Side-chain changes in a nanobody designed against a Hymenobacter PKD domain-containing protein

The target is a PKD domain-containing protein from Hymenobacter.

Target sequence: MRPPFLFRPAMLATGILLFAACSKKPEACFSVDKGSLSTKVNEEIQLNATCSNDADSYAWEYGDGAIEAGAIVKHKYVRAGTYTVKMTAKGDGKSDTASKEVVIQ

Starting nanobody, numbered sequentially along the chain: QVQLAESGGGLVQPGGSLRLSCSASGGISSLLIEGWYRQAPGKQRELVASILVDDDSTTNYADSVKGRFTISRDNVEKRVYLEMNNLKPEDTAVYYCNALDDDDIYWGQGTQVTVSS

Every structure and binding effect described here is predicted by computation, not measured.

Trial 1 makes the CDR2 change D54->H and is predicted to bind much worse than the starting design. The binder's D54 lies against target S95 and hydrogen bonds to it, whereas the histidine variant has no reliable binding position. A bulkier, mostly neutral ring may be unable to replace the small carboxylate beside this serine.

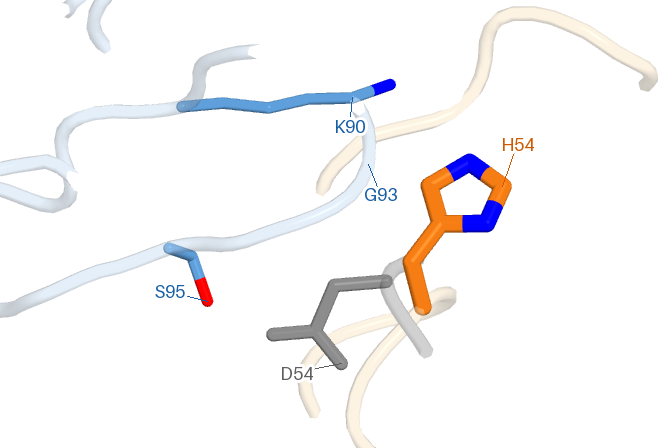
D54->H near target K90, G93 and S95, with the old side chain gray, the new one orange and target residues blue. Only one of the repeated predictions is pictured each time, with dashes for its possible hydrogen bonds; some don't hold up in repeat predictions, and the text doesn't count them.

Trial 2, I28->T + L100->F, also underperforms the start by a wide margin in silico. The binder's I28 in CDR1 has no consistent contact with the target, while its L100 in CDR3 rests on target A59, I67, E68 and A69. The variant cannot be placed with confidence, so the contacts do not show which change is responsible.

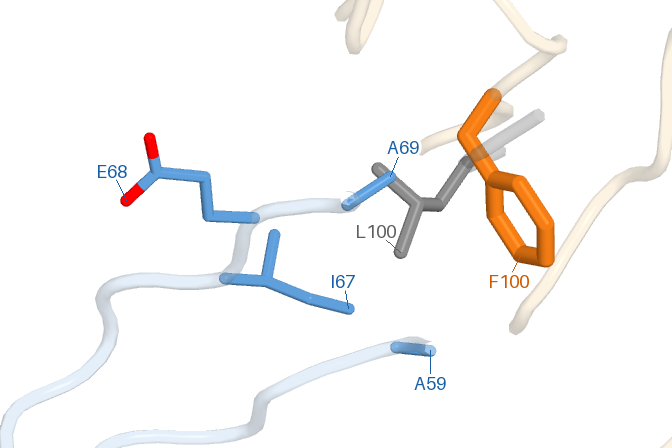
L100->F with target A59, I67, E68 and A69, the variant laid onto the earlier pose.

In trial 3, L31->A + S50->E, predicted affinity is far lower. The binder's L31 in CDR1 hydrogen bonds to target K90 through its backbone, and its S50 in CDR2 grazes target E61. No dependable complex emerges after the changes. A glutamate so close to E61 could be repelled, although the shortened side chain at position 31 may also matter.

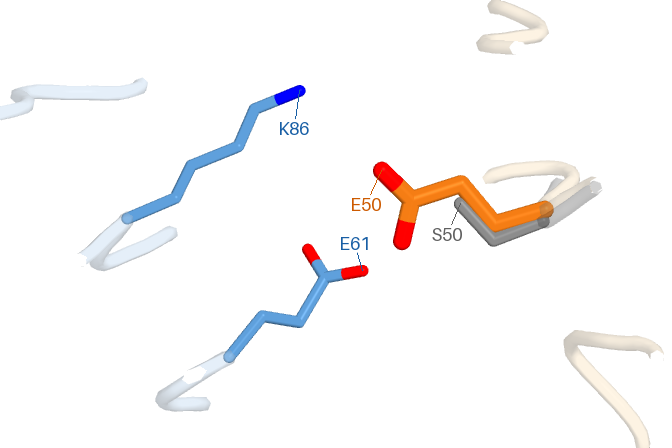
S50->E with target E61 and K86, the variant laid onto the earlier pose.

Trial 4 combines I33->L + L100->F and is predicted to bind about as well as the start, which remains the running best. In CDR1, the binder's I33 touches target A59, E61 and I67, but leucine keeps only E61. The new F100 covers target A59, I67 and A69, giving up E68, and the binder's Y37 and N98 come to rest against I67. This largely nonpolar patch can thus accommodate an aromatic ring, so phenylalanine alone seems unlikely to explain trial 2.

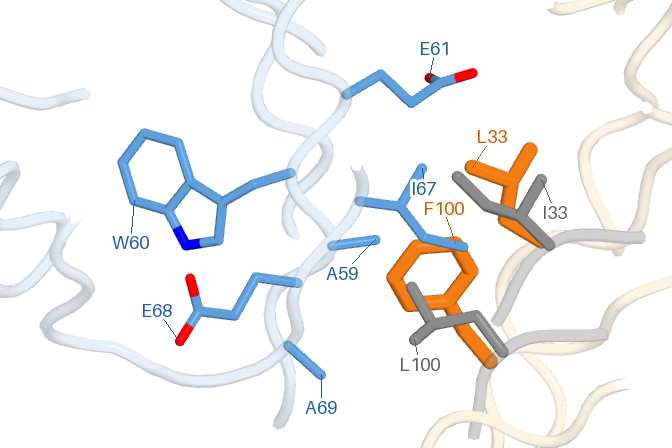
I33->L + L100->F with target A59, W60, E61, I67, E68 and A69.

With I33->N + V53->Q + D55->H, trial 5 is expected to be a much weaker binder. The nanobody adopts a different pose, in which its N33 hydrogen bonds to target E61 and touches G65 and I67. In CDR2, the backbone hydrogen bonds from V53 to target K90 and from D55 to target G93 disappear, and neither replacement settles on the target. The new polar contact apparently does not compensate for the detached loop.

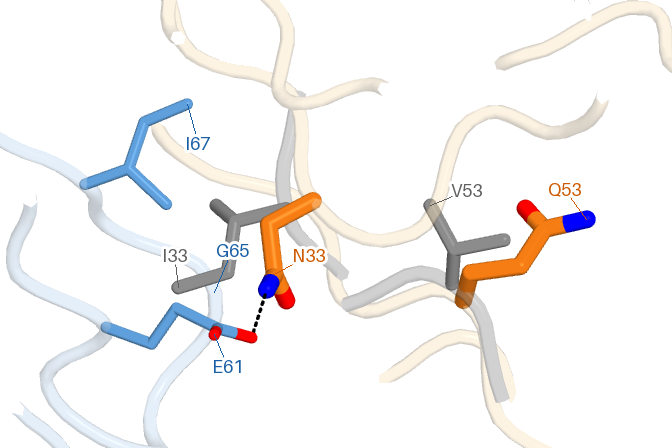
I33->N + V53->Q with target E61, G65 and I67, the old binder laid onto the new pose.

Trial 6 makes the CDR1 change L32->F and is predicted to bind much worse. The binder's L32 touches target S57 and A59, and the larger ring extends this to Y58, T88, A89 and K90. Meanwhile, the binder's I33 loses target A59 and E61, and its Q44 loses contact with the D64 side of the site while gaining a hydrogen bond to target R79. The ring may displace its neighbor, but the contacts do not fully explain so large a drop.

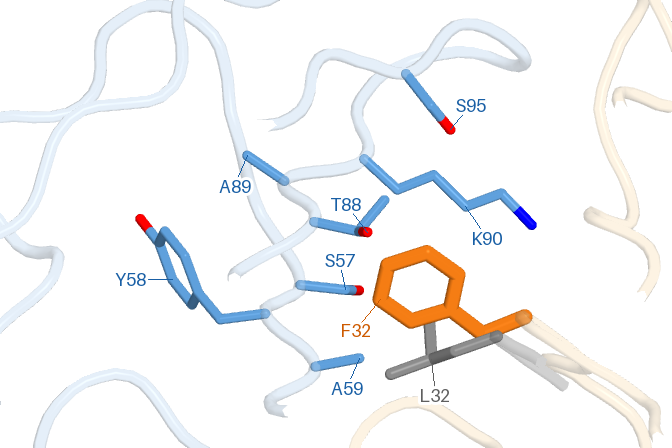
L32->F with target S57, Y58, A59, T88, A89, K90 and S95.

Trial 7, L32->F + L52->I + L100->F, outperforms the start in silico, and all three changes enter the running best. The binder's F32 again spreads across target S57 to A59 and T88 to K90, while F100 covers A59, I67 and A69. In CDR2, L52 rests on target T88, but isoleucine only skims T88, S95 and T97. The binder's I33 shifts onto T88, and its S30 gains hydrogen bonds to K90 as V53 loses its own. Given trial 6, the benefit appears to depend on the combination, perhaps because the two rings and the reshaped position 52 fit the target's strands together.

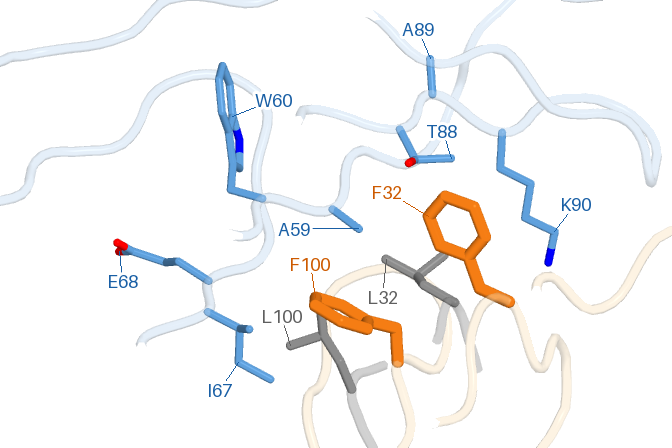
L32->F + L100->F with target A59, W60, I67, E68, T88, A89 and K90.

Predicted affinity falls far below that of the running best in trial 8, S50->P + D54->G + F100->N. The original binder residues respectively graze target E61, hydrogen bond to S95 and cover the patch around I67, and the variant has no trustworthy pose. Proline and glycine could disturb the CDR2 backbone, and asparagine offers little nonpolar surface, but these effects cannot be separated.

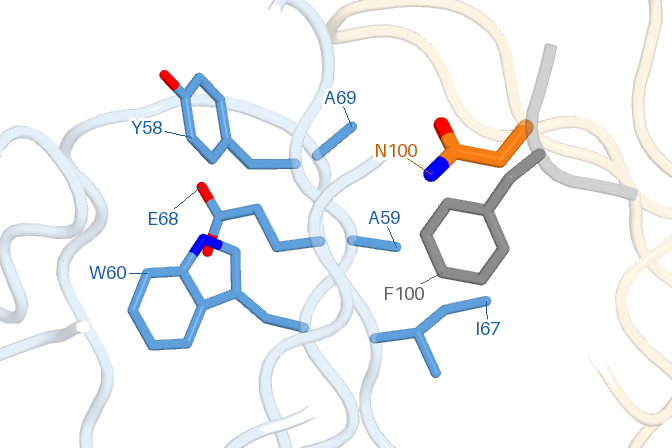
F100->N with target Y58, A59, W60, I67, E68 and A69, the variant laid onto the earlier pose.

Trial 9, F32->W, leaves predicted affinity essentially unchanged, and phenylalanine is retained. Tryptophan touches the same target residues, S57 to A59 and T88 to K90. The binder's S30 loses its hydrogen bonds to target K90, while its D55 gains a backbone hydrogen bond to G93 and a salt bridge to K94. The site seems to have room for a larger ring without rewarding it.

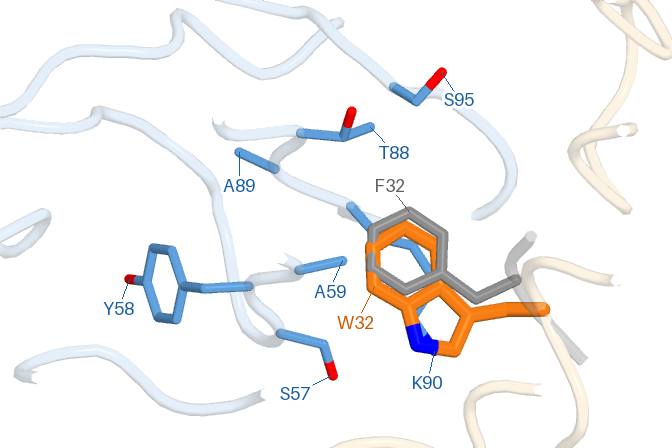
F32->W with target S57, Y58, A59, T88, A89, K90 and S95.

Trial 10 introduces L31->E + F100->Y and strongly underperforms in silico. In the running best, L31 only brushes target K90, and F100 lies over target A59, I67 and A69. The variant's placement is uncertain, leaving no evidence that glutamate pairs with the lysine. Burying a tyrosine hydroxyl on the nonpolar patch could be costly, though either change may be responsible.

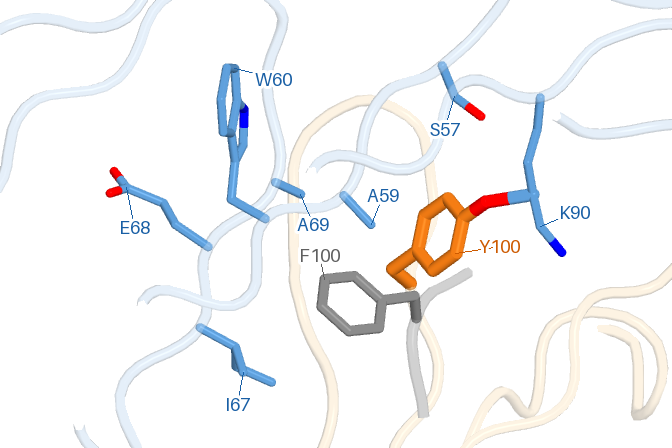
F100->Y with target S57, A59, W60, I67, E68, A69 and K90.

The reversion F32->L in trial 11 is predicted to bind worse. Leucine keeps target A59, T88 and K90 but no longer reaches S57, Y58 or A89. Hydrogen bonds from the binder's S30 to K90 and from its D102 to S57 are also lost. This single change suggests that broad aromatic coverage helps once I52 and F100 are present, even though the same ring is unfavorable in the starting design.

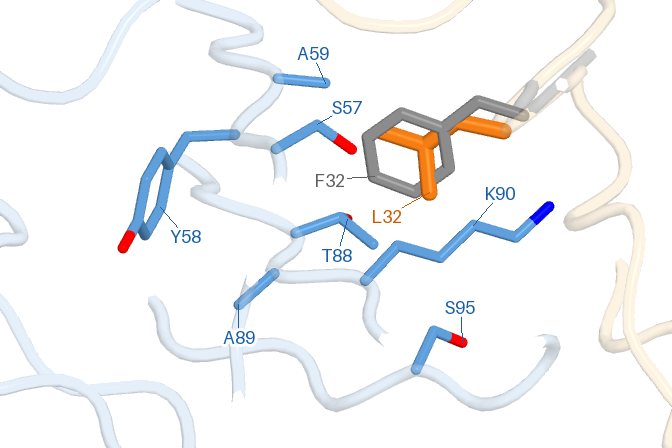
F32->L with target S57, Y58, A59, T88, A89, K90 and S95.

Trial 12, I33->L, is expected to be a stronger binder and becomes the running best. The binder's side chain moves from target T88 to E61. Its I52 now settles on T88 and its S50 hydrogen bonds to E61, although some contacts with target A89, K90 and R79 are lost. Leucine branches farther from the backbone than isoleucine, which may let the neighboring residues seat better. The benefit may be specific to this context, since trial 4 includes the same change without a net gain.

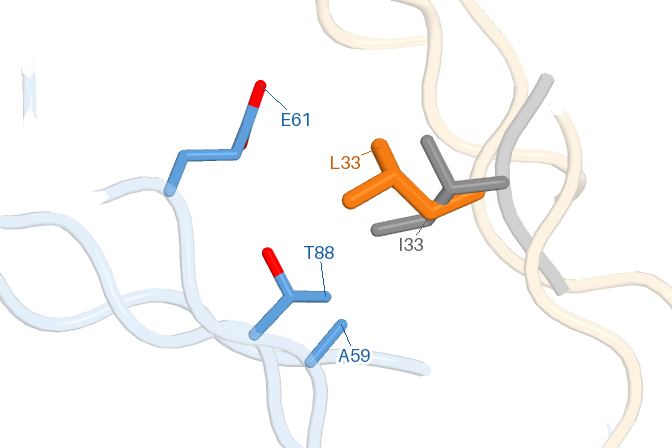
I33->L with target A59, E61 and T88.

In trial 13, L31->I + I105->A, predicted affinity is higher again, and both changes are carried forward. Neither leucine nor isoleucine at binder position 31 holds a lasting contact. In CDR3, alanine keeps target I67 and E68 but releases A69. The framework engages differently, with Y37 hydrogen bonding to target E61, R45 pairing backbone to backbone with G65, and Q44 resting on R79. The binder's L33 and S50 loosen their hold on E61, and Q44 loses its hydrogen bond to target D64. The smaller residue at 105 may let the framework approach more closely, but a contribution from I31 cannot be excluded.

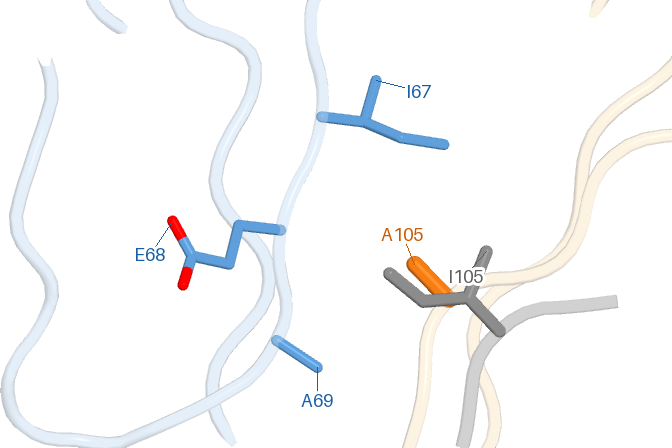
I105->A with target I67, E68 and A69.

Trial 14 makes the CDR1 change S30->N and performs on a par with the running best in silico, so serine stays. Both side chains make only glancing contact with target K90, consistent with a peripheral position that accepts either small polar residue.

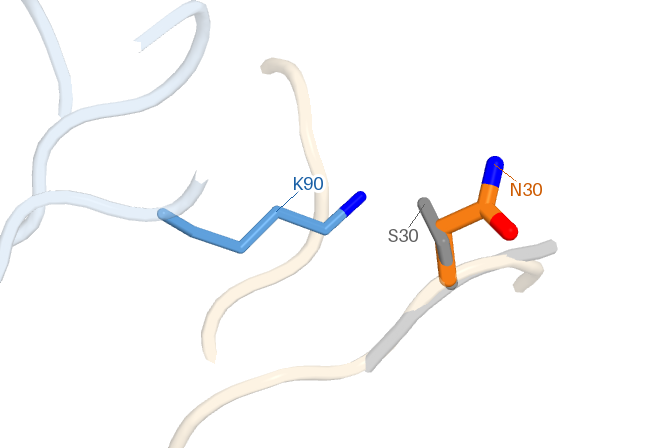
S30->N with target K90.

Trial 15, T58->H + F100->L + A105->I, is predicted to bind much worse. Binder position 58 in CDR2 stays clear of the target with either residue. F100 spans target A59, E61, I67 and E68, whereas leucine reaches only A59 and A69, and I105 touches the same I67 and E68 as alanine. Some contacts of the binder's L33, S50 and I52 return, but the Y37 bond to target E61 and the R45 backbone pairing with G65 vanish. This fits the idea that a ring at 100 and a small residue at 105 help seat the framework, without isolating either.

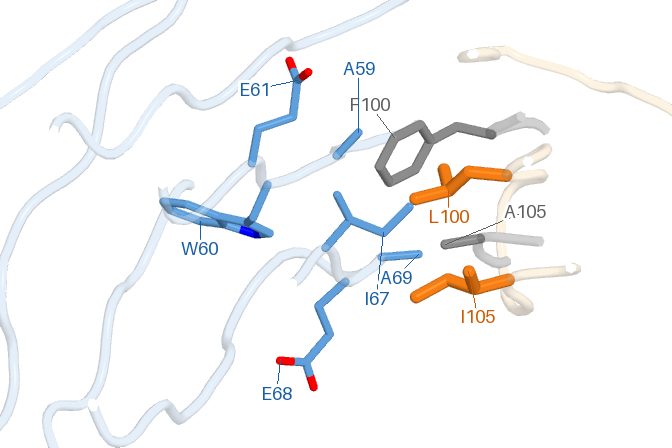
F100->L + A105->I with target A59, W60, E61, I67, E68 and A69.

A far weaker binder is expected from trial 16, L33->V + S50->T + D54->R. The original binder residues touch the target only lightly, L33 at A59, E61 and T88, S50 at E61, and D54 at G93, K94 and S95. Even so, the variant finds no convincing pose. Arginine could be repelled by target K94, and the beta-branched valine and threonine could fit poorly, but the contacts do not identify a cause.

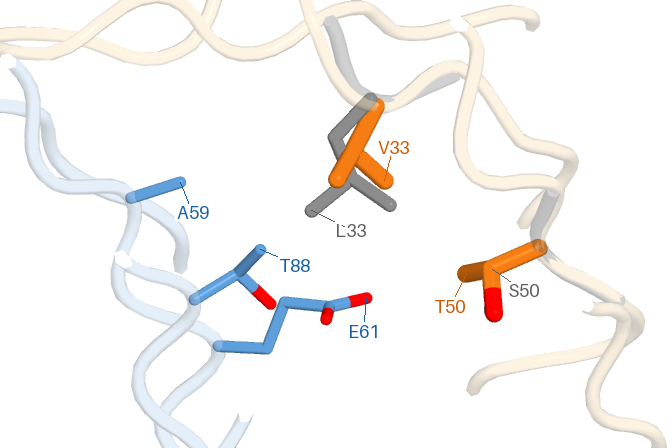
L33->V + S50->T with target A59, E61 and T88, the variant laid onto the earlier pose.

For trial 17, F100->D + A105->I, predicted affinity is much lower. Both binder positions lie against target I67 and E68, with F100 also covering A59 and E61, and the variant cannot be positioned reliably. Aspartate would remove the nonpolar cover and put a negative charge near the target's glutamates, while the added bulk at 105 may compound the problem.

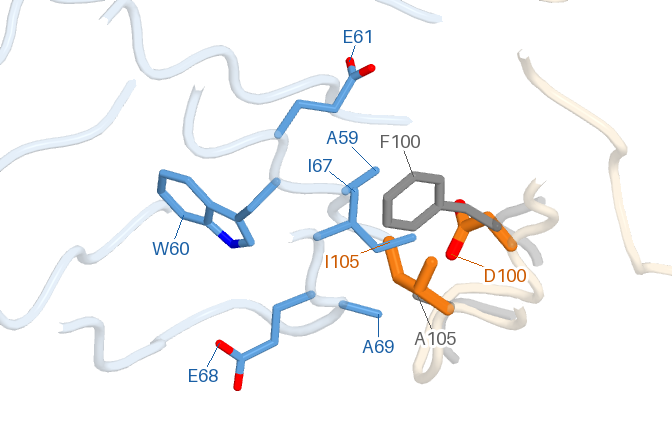
F100->D + A105->I with target A59, W60, E61, I67, E68 and A69, the variant laid onto the earlier pose.

Trial 18, L33->I + A105->S, underperforms the running best by a large margin in silico. The binder's L33 skims target A59, E61 and T88, its A105 sits against I67 and E68, and the variant's binding mode is unresolved. Restoring isoleucine reverses the favorable change of trial 12, and a serine hydroxyl may suit the I67 surface poorly, but their shares are unknown.

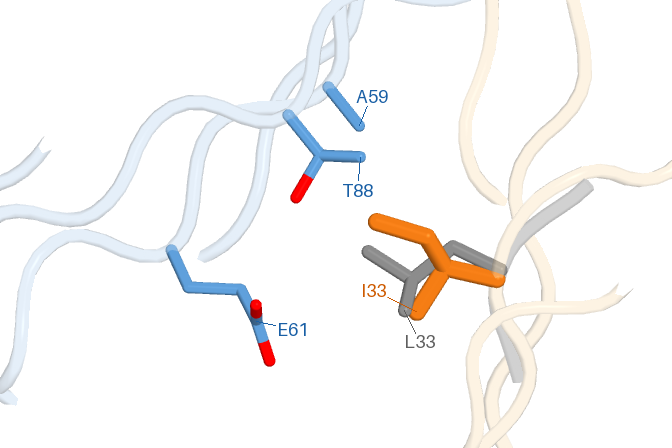
L33->I with target A59, E61 and T88, the variant laid onto the earlier pose.

The best design overall is that of trial 13, which carries L31->I + L32->F + I33->L + L52->I + L100->F + I105->A. It is predicted to bind much better than the start, and its interface is modelled with confidence.

Final nanobody: QVQLAESGGGLVQPGGSLRLSCSASGGISSIFLEGWYRQAPGKQRELVASIIVDDDSTTNYADSVKGRFTISRDNVEKRVYLEMNNLKPEDTAVYYCNAFDDDDAYWGQGTQVTVSS

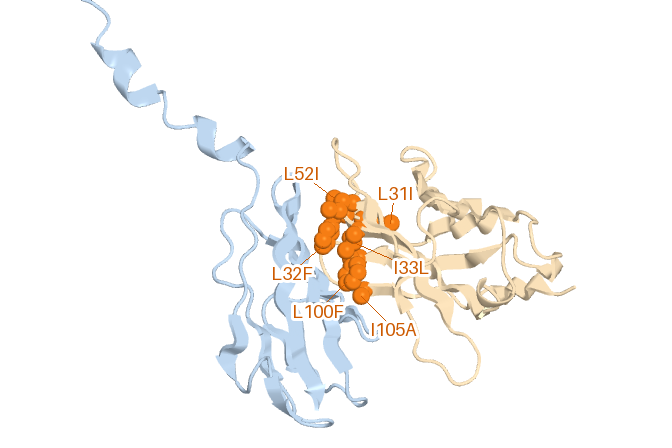
The final complex, with the target pale blue, the binder pale orange and the side chains that differ from the start as orange spheres.

Against this target, the predictions favor aromatic side chains at two binder positions, installed together. Phenylalanine or tryptophan at 32 covers target S57 to A59, T88 and K90, and phenylalanine at 100 covers A59, E61, I67 and E68. Target I67 is a hub, also touched by the binder's Y37, N98, A105 and W107. Around the rings, the favored residues are aliphatic, with leucine at 33, isoleucine at 52 against target S95, and alanine at 105 in combination with isoleucine at 31.

Polar contacts complete the predicted interface. The binder's Y37 hydrogen bonds to target E61, its R45 bonds to the backbone of G65, and its Q44 rests on R79. Its D102 hydrogen bonds to target S57 and forms a salt bridge with K90, despite lying near the like-charged D56. These residues are never varied, so their importance is inferred from the structure alone.

The predictions disfavor histidine in place of the binder's D54, and phenylalanine at 32 without its accompanying changes. On weaker evidence, from combined changes only, they also argue against replacing S50, placing polar or acidic residues at 100, and putting a bulkier or polar side chain at 105.